Substitutions in a minibinder against a phosphorelay protein

The target is a phosphorelay protein from Thalassorhabdomicrobium marinisediminis.

Target sequence: MSALAISDGLAPIRSRFLDLLDARQTAIHADLEFVFAHPERAGPALERIMADLHKIAGTSGTLGFADLGDRARRAEYAIADLLDAPSGPATPVYMLIIDVLEAALDILDPAT

Starting binder sequence: MREREREREREREREREERRERELIREMLAELFPAYWLLKNFLRFLRRRGASSDVSPEERRELKRESRRKKRDFKEVLEEIRRAFRELDRLQ

The two are predicted to dock like this:
């Protein structure tokens, strides 16, 4: 029994997760660009980012991507805090979003 | 010559310099965000091309090398964005 045979049952689920992650990475980046350019109109874009982060956090752990899930959760909660208290600093929240984008890059395009 | 007036003048000069610096960083970010798009799309293309069944082993090796180069470029853009955000946070 090979490692490839053991992972066959999870391959379609992992492939779908990666396709969704690729799309969510793209959408999050586009919404972050908008949020940075138009902070006074950022609410709906921040809520869309939060929704994508929630889905990433909810599905990453079961597929072995715990670091991505942890980053997504931290960023999600930081966005929620920013929406609740908008006078707080925004750029630390943006950096947490960048951390998610980087973790997604490492998963989608592994170096080797 | 009053010391309070000199201090307020120095404070206004510092504020103008900080506004100018923040503006330059924002202009840099405006270029970095499109660079992210280009690199992301190029990596997606390389990934899809490398998965094609009609790619020779030699071409597949070349695609892997190109992917590694573009991934390095992508990580550099992300780090530049992160550094720019760090600087903005410091200047507020």
């Amino acid at each position: 029994m090979s490692a490839l045979a053991i992972s066959d049952g999870l391959a379609p689920i992992r492939s779908r997760f990666l396709d969704l992650l690729d799309a969510r990475q793209t959408a999050i980046h586009a919404d972050l660009e908008f949020v940075f350019a138009h902070p006074e109109r950022a609410g709906p874009a921040l809520e869309r980012i939060m929704a994508d982060l929630h889905k990433i956090a909810g599905t990453s752990g079961t597929l072995g991507f715990a670091d991505l899930g942890d980053r997504a959760r931290r960023a999600e909660y930081a966005i929620a805090d920013l929406l609740d208290a908008p006078s707080g600093p925004a750029t630390p929240v943006y950096m947490l979003i960048i951390d998610v984008l980087e973790a997604a890059l490492d998963i989608l395009d592994p170096a080797t | 010559m009053r010391e309070r007036e000199r201090e307020r003048e120095r404070e206004r000069e510092r504020e103008r310099e900080e506004r100018r610096e923040r503006e330059l960083i924002r202009e840099m970010l405006a270029e970095l965000f499109p660079a992210y798009w280009l690199l992301k799309n190029f990596l997606r293309f390389l990934r899809r091309r490398g998965a094609s069944s009609d790619v020779s082993p030699e071409e597949r090796r070349e695609l892997k090398r190109e992917s590694r180069r573009k991934k390095r470029d992508f990580k550099e853009v992300l780090e530049e964005i992160r550094r720019a955000f760090r600087e903005l946070d410091r200047l507020q």

All structures and binding changes described here are computational predictions, not experimental observations.

The first trial puts arginine in place of Phe74, which sits in the binder's second helix and rests against target Leu105. Relative to the starting design, the initial parent, the substitution is computed to be unfavorable and is discarded. Arg74 keeps the Leu105 contact and forms salt bridges with target Glu102 and Asp106, but the first helix's contacts shift: among other changes, binder Tyr36 leaves target Leu101, and binder Lys40 loses its salt bridge to target Asp22. The new charge pairs may not repay this disturbance.

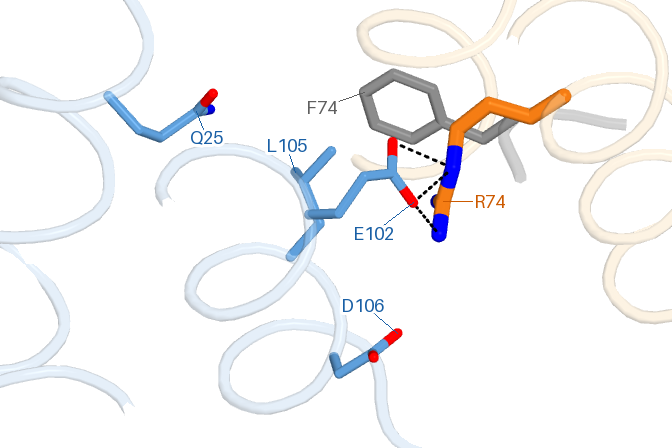
Arginine in place of Phe74, with the old side chain in gray, the new one in orange, and target Gln25, Glu102, Leu105 and Asp106 in blue. Throughout, dashed lines are the polar contacts of just the one model drawn; the text goes by what most predictions agree on, which may be fewer bonds.

The second trial tests valine in place of Phe74, again opposite target Leu105. Predicted binding is essentially unchanged, and the parent is retained. Valine also reaches Leu105, which suggests that a smaller nonpolar side chain can do the work of the aromatic ring.

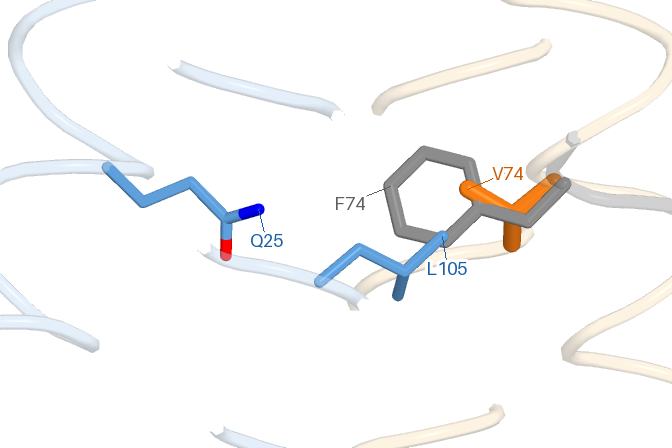
Valine in place of Phe74, beside target Gln25 and Leu105.

Next comes arginine in place of Lys71, a second-helix residue that lies against target Leu105, pairs with Asp106 and hydrogen bonds to the backbone of Asp109. The modelled interface improves, and this design becomes the parent. Arg71 preserves the salt bridge and the backbone hydrogen bond, while its packing moves to Pro110 and Ala111 in the target's terminal loop. Its longer reach and flat guanidinium group probably let it engage the acidic helix and the loop together.

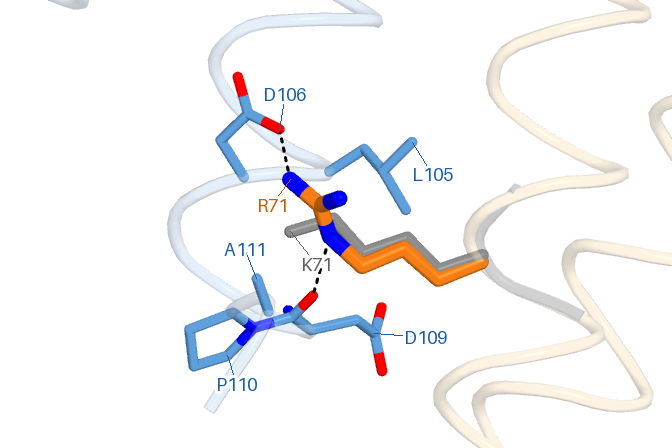
Arginine in place of Lys71, with target Leu105, Asp106, Asp109, Pro110 and Ala111.

The fourth trial combines phenylalanine in place of Ile81 with glutamate in place of Arg86, both in the second helix. Ile81 contacts target Ile98, whereas Arg86 only grazes target Met95. The pair is computed to be neutral and is not kept. Phe81 still meets Ile98 and Glu86 lies against Met95, so these positions appear to tolerate added bulk and a reversed charge, although opposing effects could have cancelled.

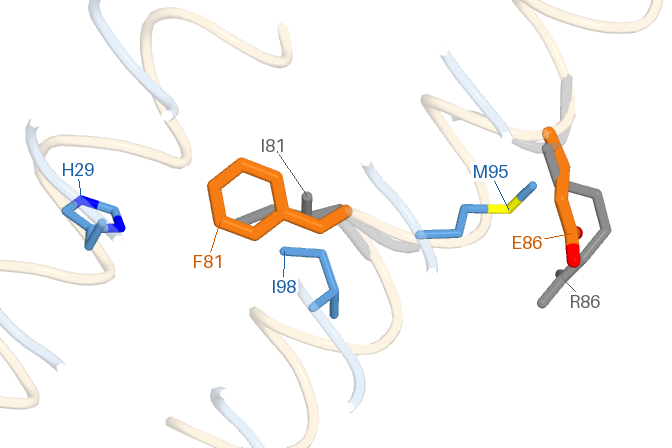
Phenylalanine in place of Ile81 and glutamate in place of Arg86, with target His29, Met95 and Ile98.

The fifth trial introduces glycine in place of Arg47 and asparagine in place of Arg82. From the first helix, Arg47 forms salt bridges with target Asp22 and Asp109. From the second, Arg82 pairs with target Asp99 and Glu102 and lies along Met95 and Ile98. The combination is predicted to diminish binding greatly and is rejected. No reliable bound structure emerges, so new contacts cannot be described. Removing positive charge from separate acidic patches is a likely cause, and glycine may also destabilize the helix, but the individual effects are unresolved.

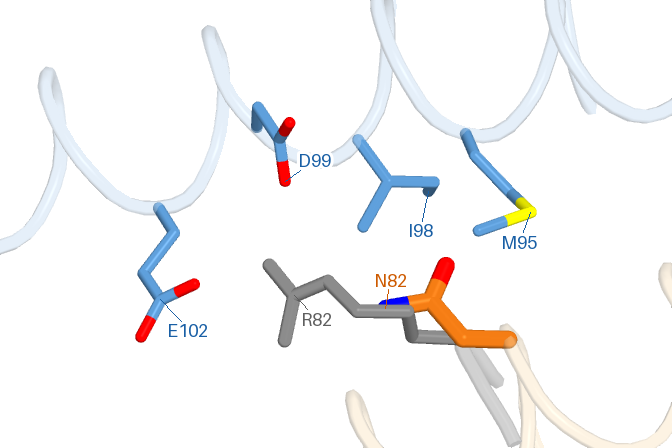
The site of asparagine in place of Arg82, with target Met95, Ile98, Asp99 and Glu102.

Tyrosine in place of Lys40 follows. This first-helix lysine forms a salt bridge with target Asp22 and hydrogen bonds to that residue's backbone and to target Gln25. The modelled interface holds roughly steady, and lysine stays. Tyr40 hydrogen bonds to the same partners and also touches target Leu105, which may compensate for the missing charge pair.

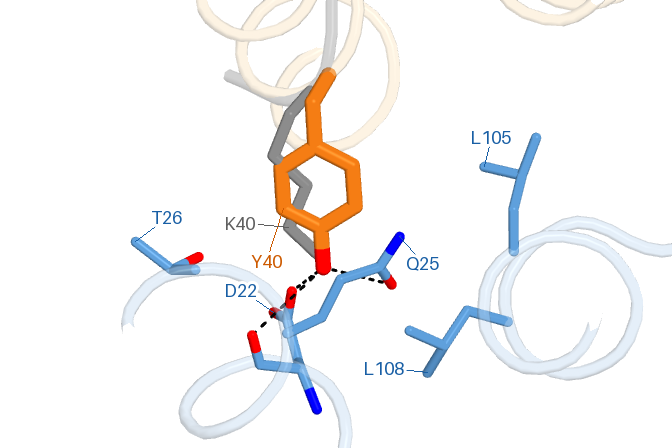
Tyrosine in place of Lys40, among target Asp22, Gln25, Thr26, Leu105 and Leu108.

The seventh trial puts leucine in place of Arg71, which engages target Asp106 and the loop from Asp109 to Ala111. The modelled interface deteriorates sharply, so the parent stands. Leu71 touches target Leu105 and Asp109 but can supply neither the salt bridge nor the backbone hydrogen bond. Although some contacts appear elsewhere, binder Arg47 loses its pairing with target Asp109, as does binder Lys75 with target Glu102. A basic residue at position 71 thus seems to support a wider polar network.

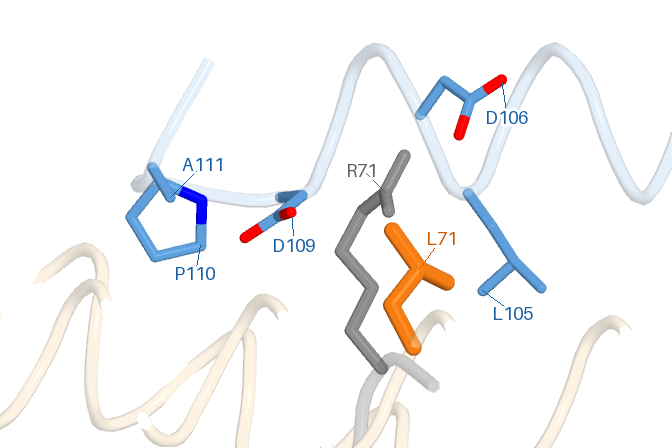
Leucine in place of Arg71, with target Leu105, Asp106, Asp109, Pro110 and Ala111.

The eighth trial tests glutamate in place of Gln92, the binder's terminal residue, which only brushes target Thr91. No appreciable change in binding is predicted, and the substitution is set aside. Glu92 is just as loosely associated with Thr91, consistent with a peripheral position that contributes little.

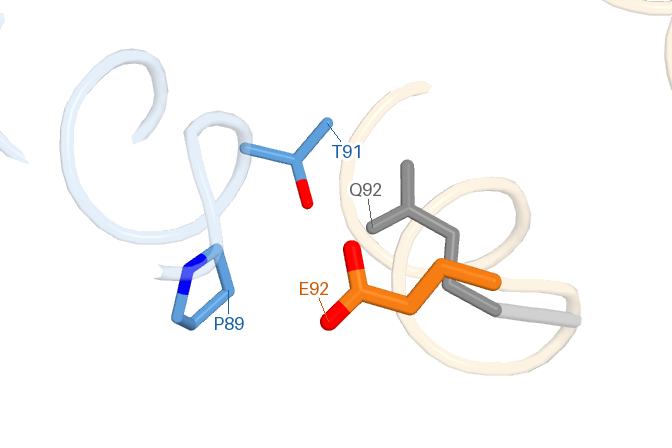
Glutamate in place of Gln92, near target Pro89 and Thr91.

The ninth trial pairs asparagine in place of Phe33 with tyrosine in place of Phe74. In the first helix, Phe33 nestles among target His29, Leu32, Glu33 and Phe36, while Phe74 faces target Leu105. Together the substitutions are computed to be unfavorable, and neither is kept. Asn33 hydrogen bonds to His29 and Glu33 but gives up Leu32 and Phe36. Tyr74 retains Leu105 and adds a hydrogen bond to target Gln25. Lost nonpolar packing at position 33 is a plausible explanation, though a cost from the tyrosine cannot be excluded.

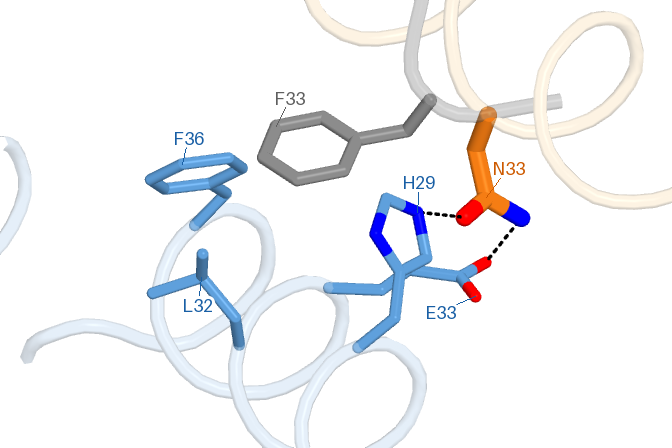
Asparagine in place of Phe33, with target His29, Leu32, Glu33 and Phe36.

In the tenth trial, glutamine stands in place of Arg26, a first-helix residue that leans on target Phe36. The computed effect is negligible, leaving the parent as it is. Gln26 contacts the same ring, so positive charge appears dispensable here.

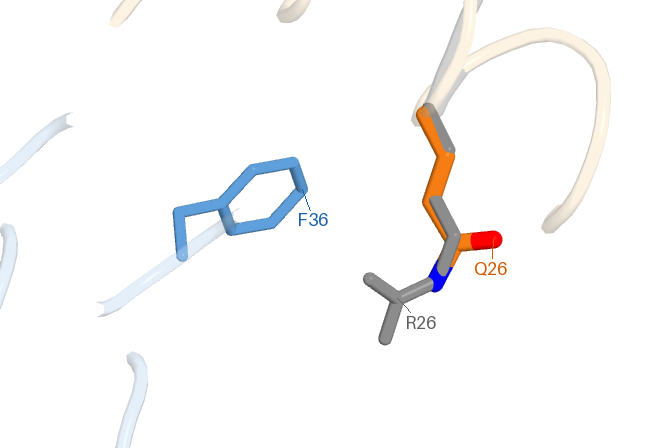
Glutamine in place of Arg26, next to target Phe36.

The eleventh trial places valine in place of Arg71, the binder's link to target Asp106, Asp109, Pro110 and Ala111. This is computed to be strongly unfavorable and is dropped. Val71 merely rests against Asp109, and binder Arg47 and Lys75 lose the same salt bridges as with leucine. The similar behavior of differently shaped aliphatic residues points to missing charge and hydrogen bonding as the likely problem.

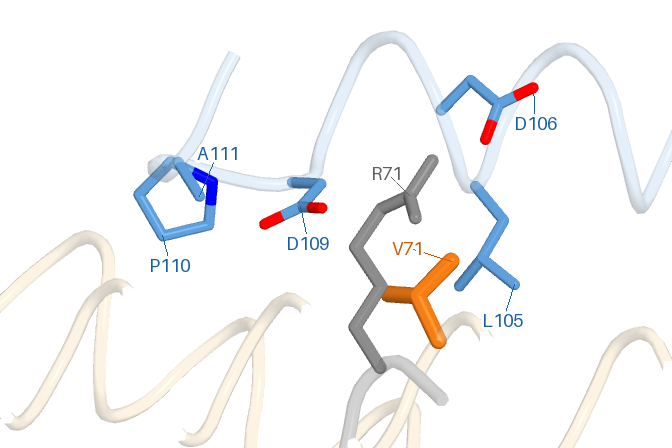
Valine in place of Arg71, with target Leu105, Asp106, Asp109, Pro110 and Ala111.

The twelfth trial alters the second helix with methionine in place of Arg68 and isoleucine in place of Arg82. Arg68 scarcely reaches target Ala111, whereas Arg82 pairs with target Asp99 and Glu102 and covers Met95 and Ile98. Binding is predicted to diminish severely, and the parent is retained. The variant cannot be placed on the target with confidence. Because Arg68 makes so little contact, loss of the Arg82 salt bridges is the more natural suspect, but the trial does not isolate it.

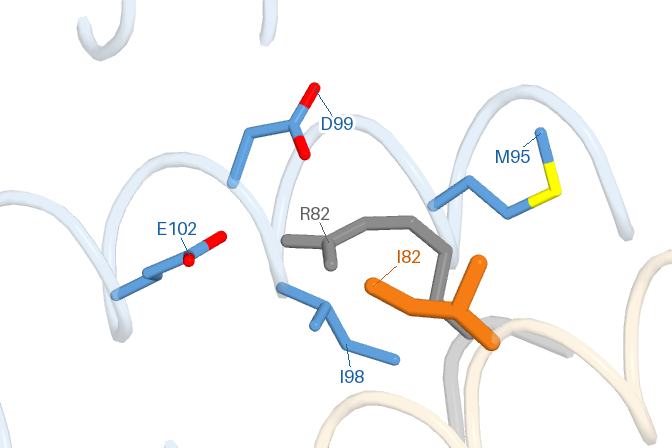
The site of isoleucine in place of Arg82, with target Met95, Ile98, Asp99 and Glu102.

The thirteenth trial has leucine in place of Lys40 and threonine in place of Arg71. In the parent, Lys40 bonds to target Asp22 and Gln25, and Arg71 to target Asp106 and the Asp109 backbone. The modelled interface deteriorates, and the pair is discarded. Leu40 lies against target Gln25 and Thr26, and Thr71 against target Leu105, with no polar bonds from either. Trading charge pairs for simple packing probably accounts for the decline. The contacts do not clearly explain why it is milder than with leucine or valine alone at position 71.

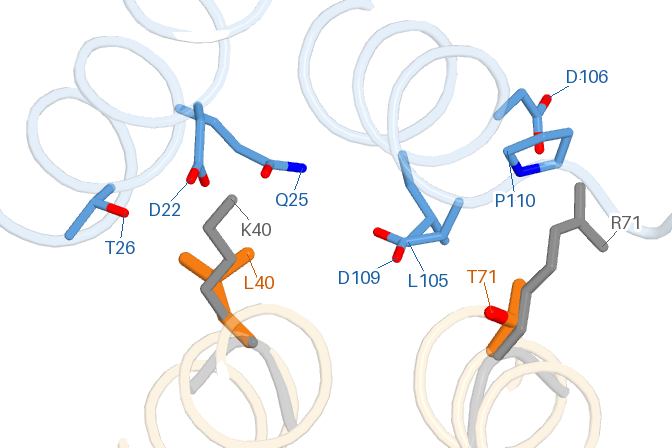
Leucine in place of Lys40 and threonine in place of Arg71, with target Asp22, Gln25, Thr26, Leu105, Asp106, Asp109 and Pro110.

The fourteenth trial uses histidine in place of Arg47, the partner of target Asp22 and Asp109, and asparagine in place of Arg82, the partner of target Asp99 and Glu102. The combination is computed to be highly unfavorable and is not carried forward. Again, no dependable binding arrangement is found. Histidine is shorter than arginine and mostly uncharged at neutral pH, so lost charge complementarity is again plausible. Since this trial and the fifth share Asn82, neither establishes how much Arg47 matters by itself.

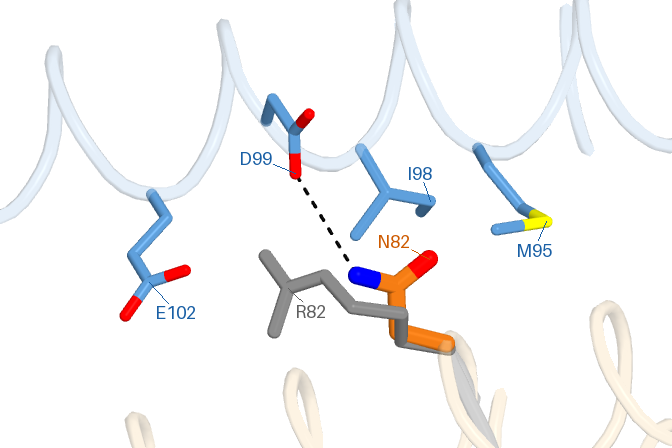
Target Met95, Ile98, Asp99 and Glu102 around the site of asparagine in place of Arg82.

The fifteenth trial tests glutamate in place of Asp89, which lies near the end of the second helix, hydrogen bonding to target Thr91 and touching Pro92. Predicted binding stays about level, and aspartate is retained. Glu89 contacts the same residues without the hydrogen bond, suggesting that this bond at the rim adds little or is offset by packing.

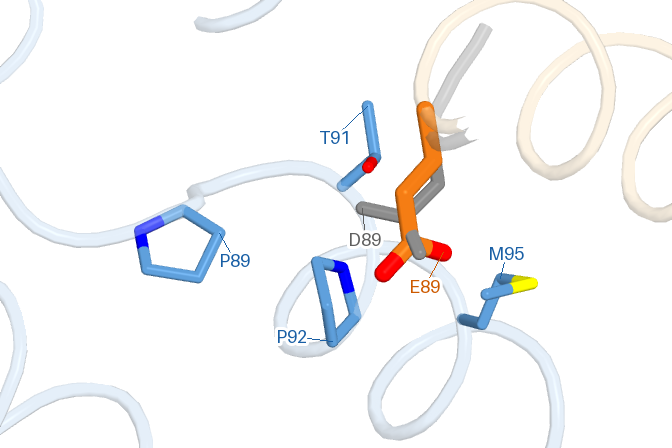
Glutamate in place of Asp89, with target Pro89, Thr91, Pro92 and Met95.

The sixteenth trial changes the first helix with leucine in place of Arg26 and lysine in place of Trp37. In the parent, Arg26 rests on target Phe36, and Trp37 makes only glancing contact with target His29. The pair is predicted to boost binding and is adopted. Leu26 hardly meets Phe36, while Lys37 forms a salt bridge with target Glu33. Elsewhere, binder Lys40 gains contact with target Thr26 and binder Leu88 leaves target Phe36. Exchanging an underused aromatic ring for a complementary charge is a reasonable explanation, although neither substitution is tested alone.

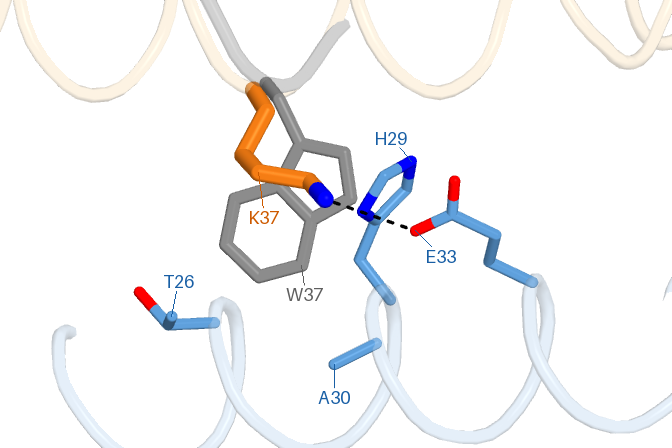
Lysine in place of Trp37, with target Thr26, His29, Ala30 and Glu33.

The best design overall therefore carries leucine in place of Arg26, lysine in place of Trp37 and arginine in place of Lys71. Its interface is modelled with confidence, and it is predicted to bind better than the starting design.

Final binder sequence: MREREREREREREREREERRERELILEMLAELFPAYKLLKNFLRFLRRRGASSDVSPEERRELKRESRRKRRDFKEVLEEIRRAFRELDRLQ

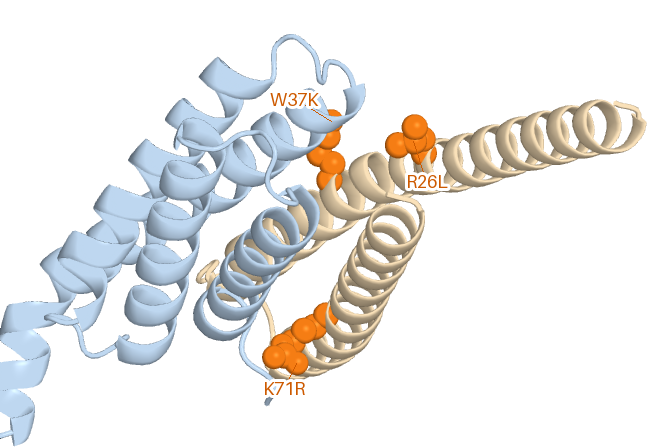
The whole final complex, with the target in pale blue, the binder in pale orange and the side chains that differ from the start as orange spheres.

For this target, the predictions favor a nonpolar contact surface flanked by long, positively charged side chains. Binder Leu29, Phe33, Tyr36, Phe74, Leu78, Ile81 and Phe85 cover a surface that includes target Leu32, Phe36, Tyr94, Met95, Ile98, Leu101 and Leu105. A large nonpolar residue is the safer choice at position 33, while position 74 accepts phenylalanine or valine but disfavors arginine. On the binder's first helix, Lys37 meets target Glu33, and Lys40, Arg44 and Arg47 gather around target Asp22, with hydrogen-bonding tyrosine an alternative at position 40. On the second, Arg71, Lys75 and Arg82 match the acidic stripe of target Asp99, Glu102 and Asp106.

The clearest predicted preference is for arginine at binder position 71, where it also reaches the target's terminal loop. Binder positions 26, 81, 86, 89 and 92 appear tolerant of the substitutions tried. The predictions argue against aliphatic residues at position 71 and, on the evidence of paired substitutions only, against removing Arg82, Arg47 or the ring of Phe33.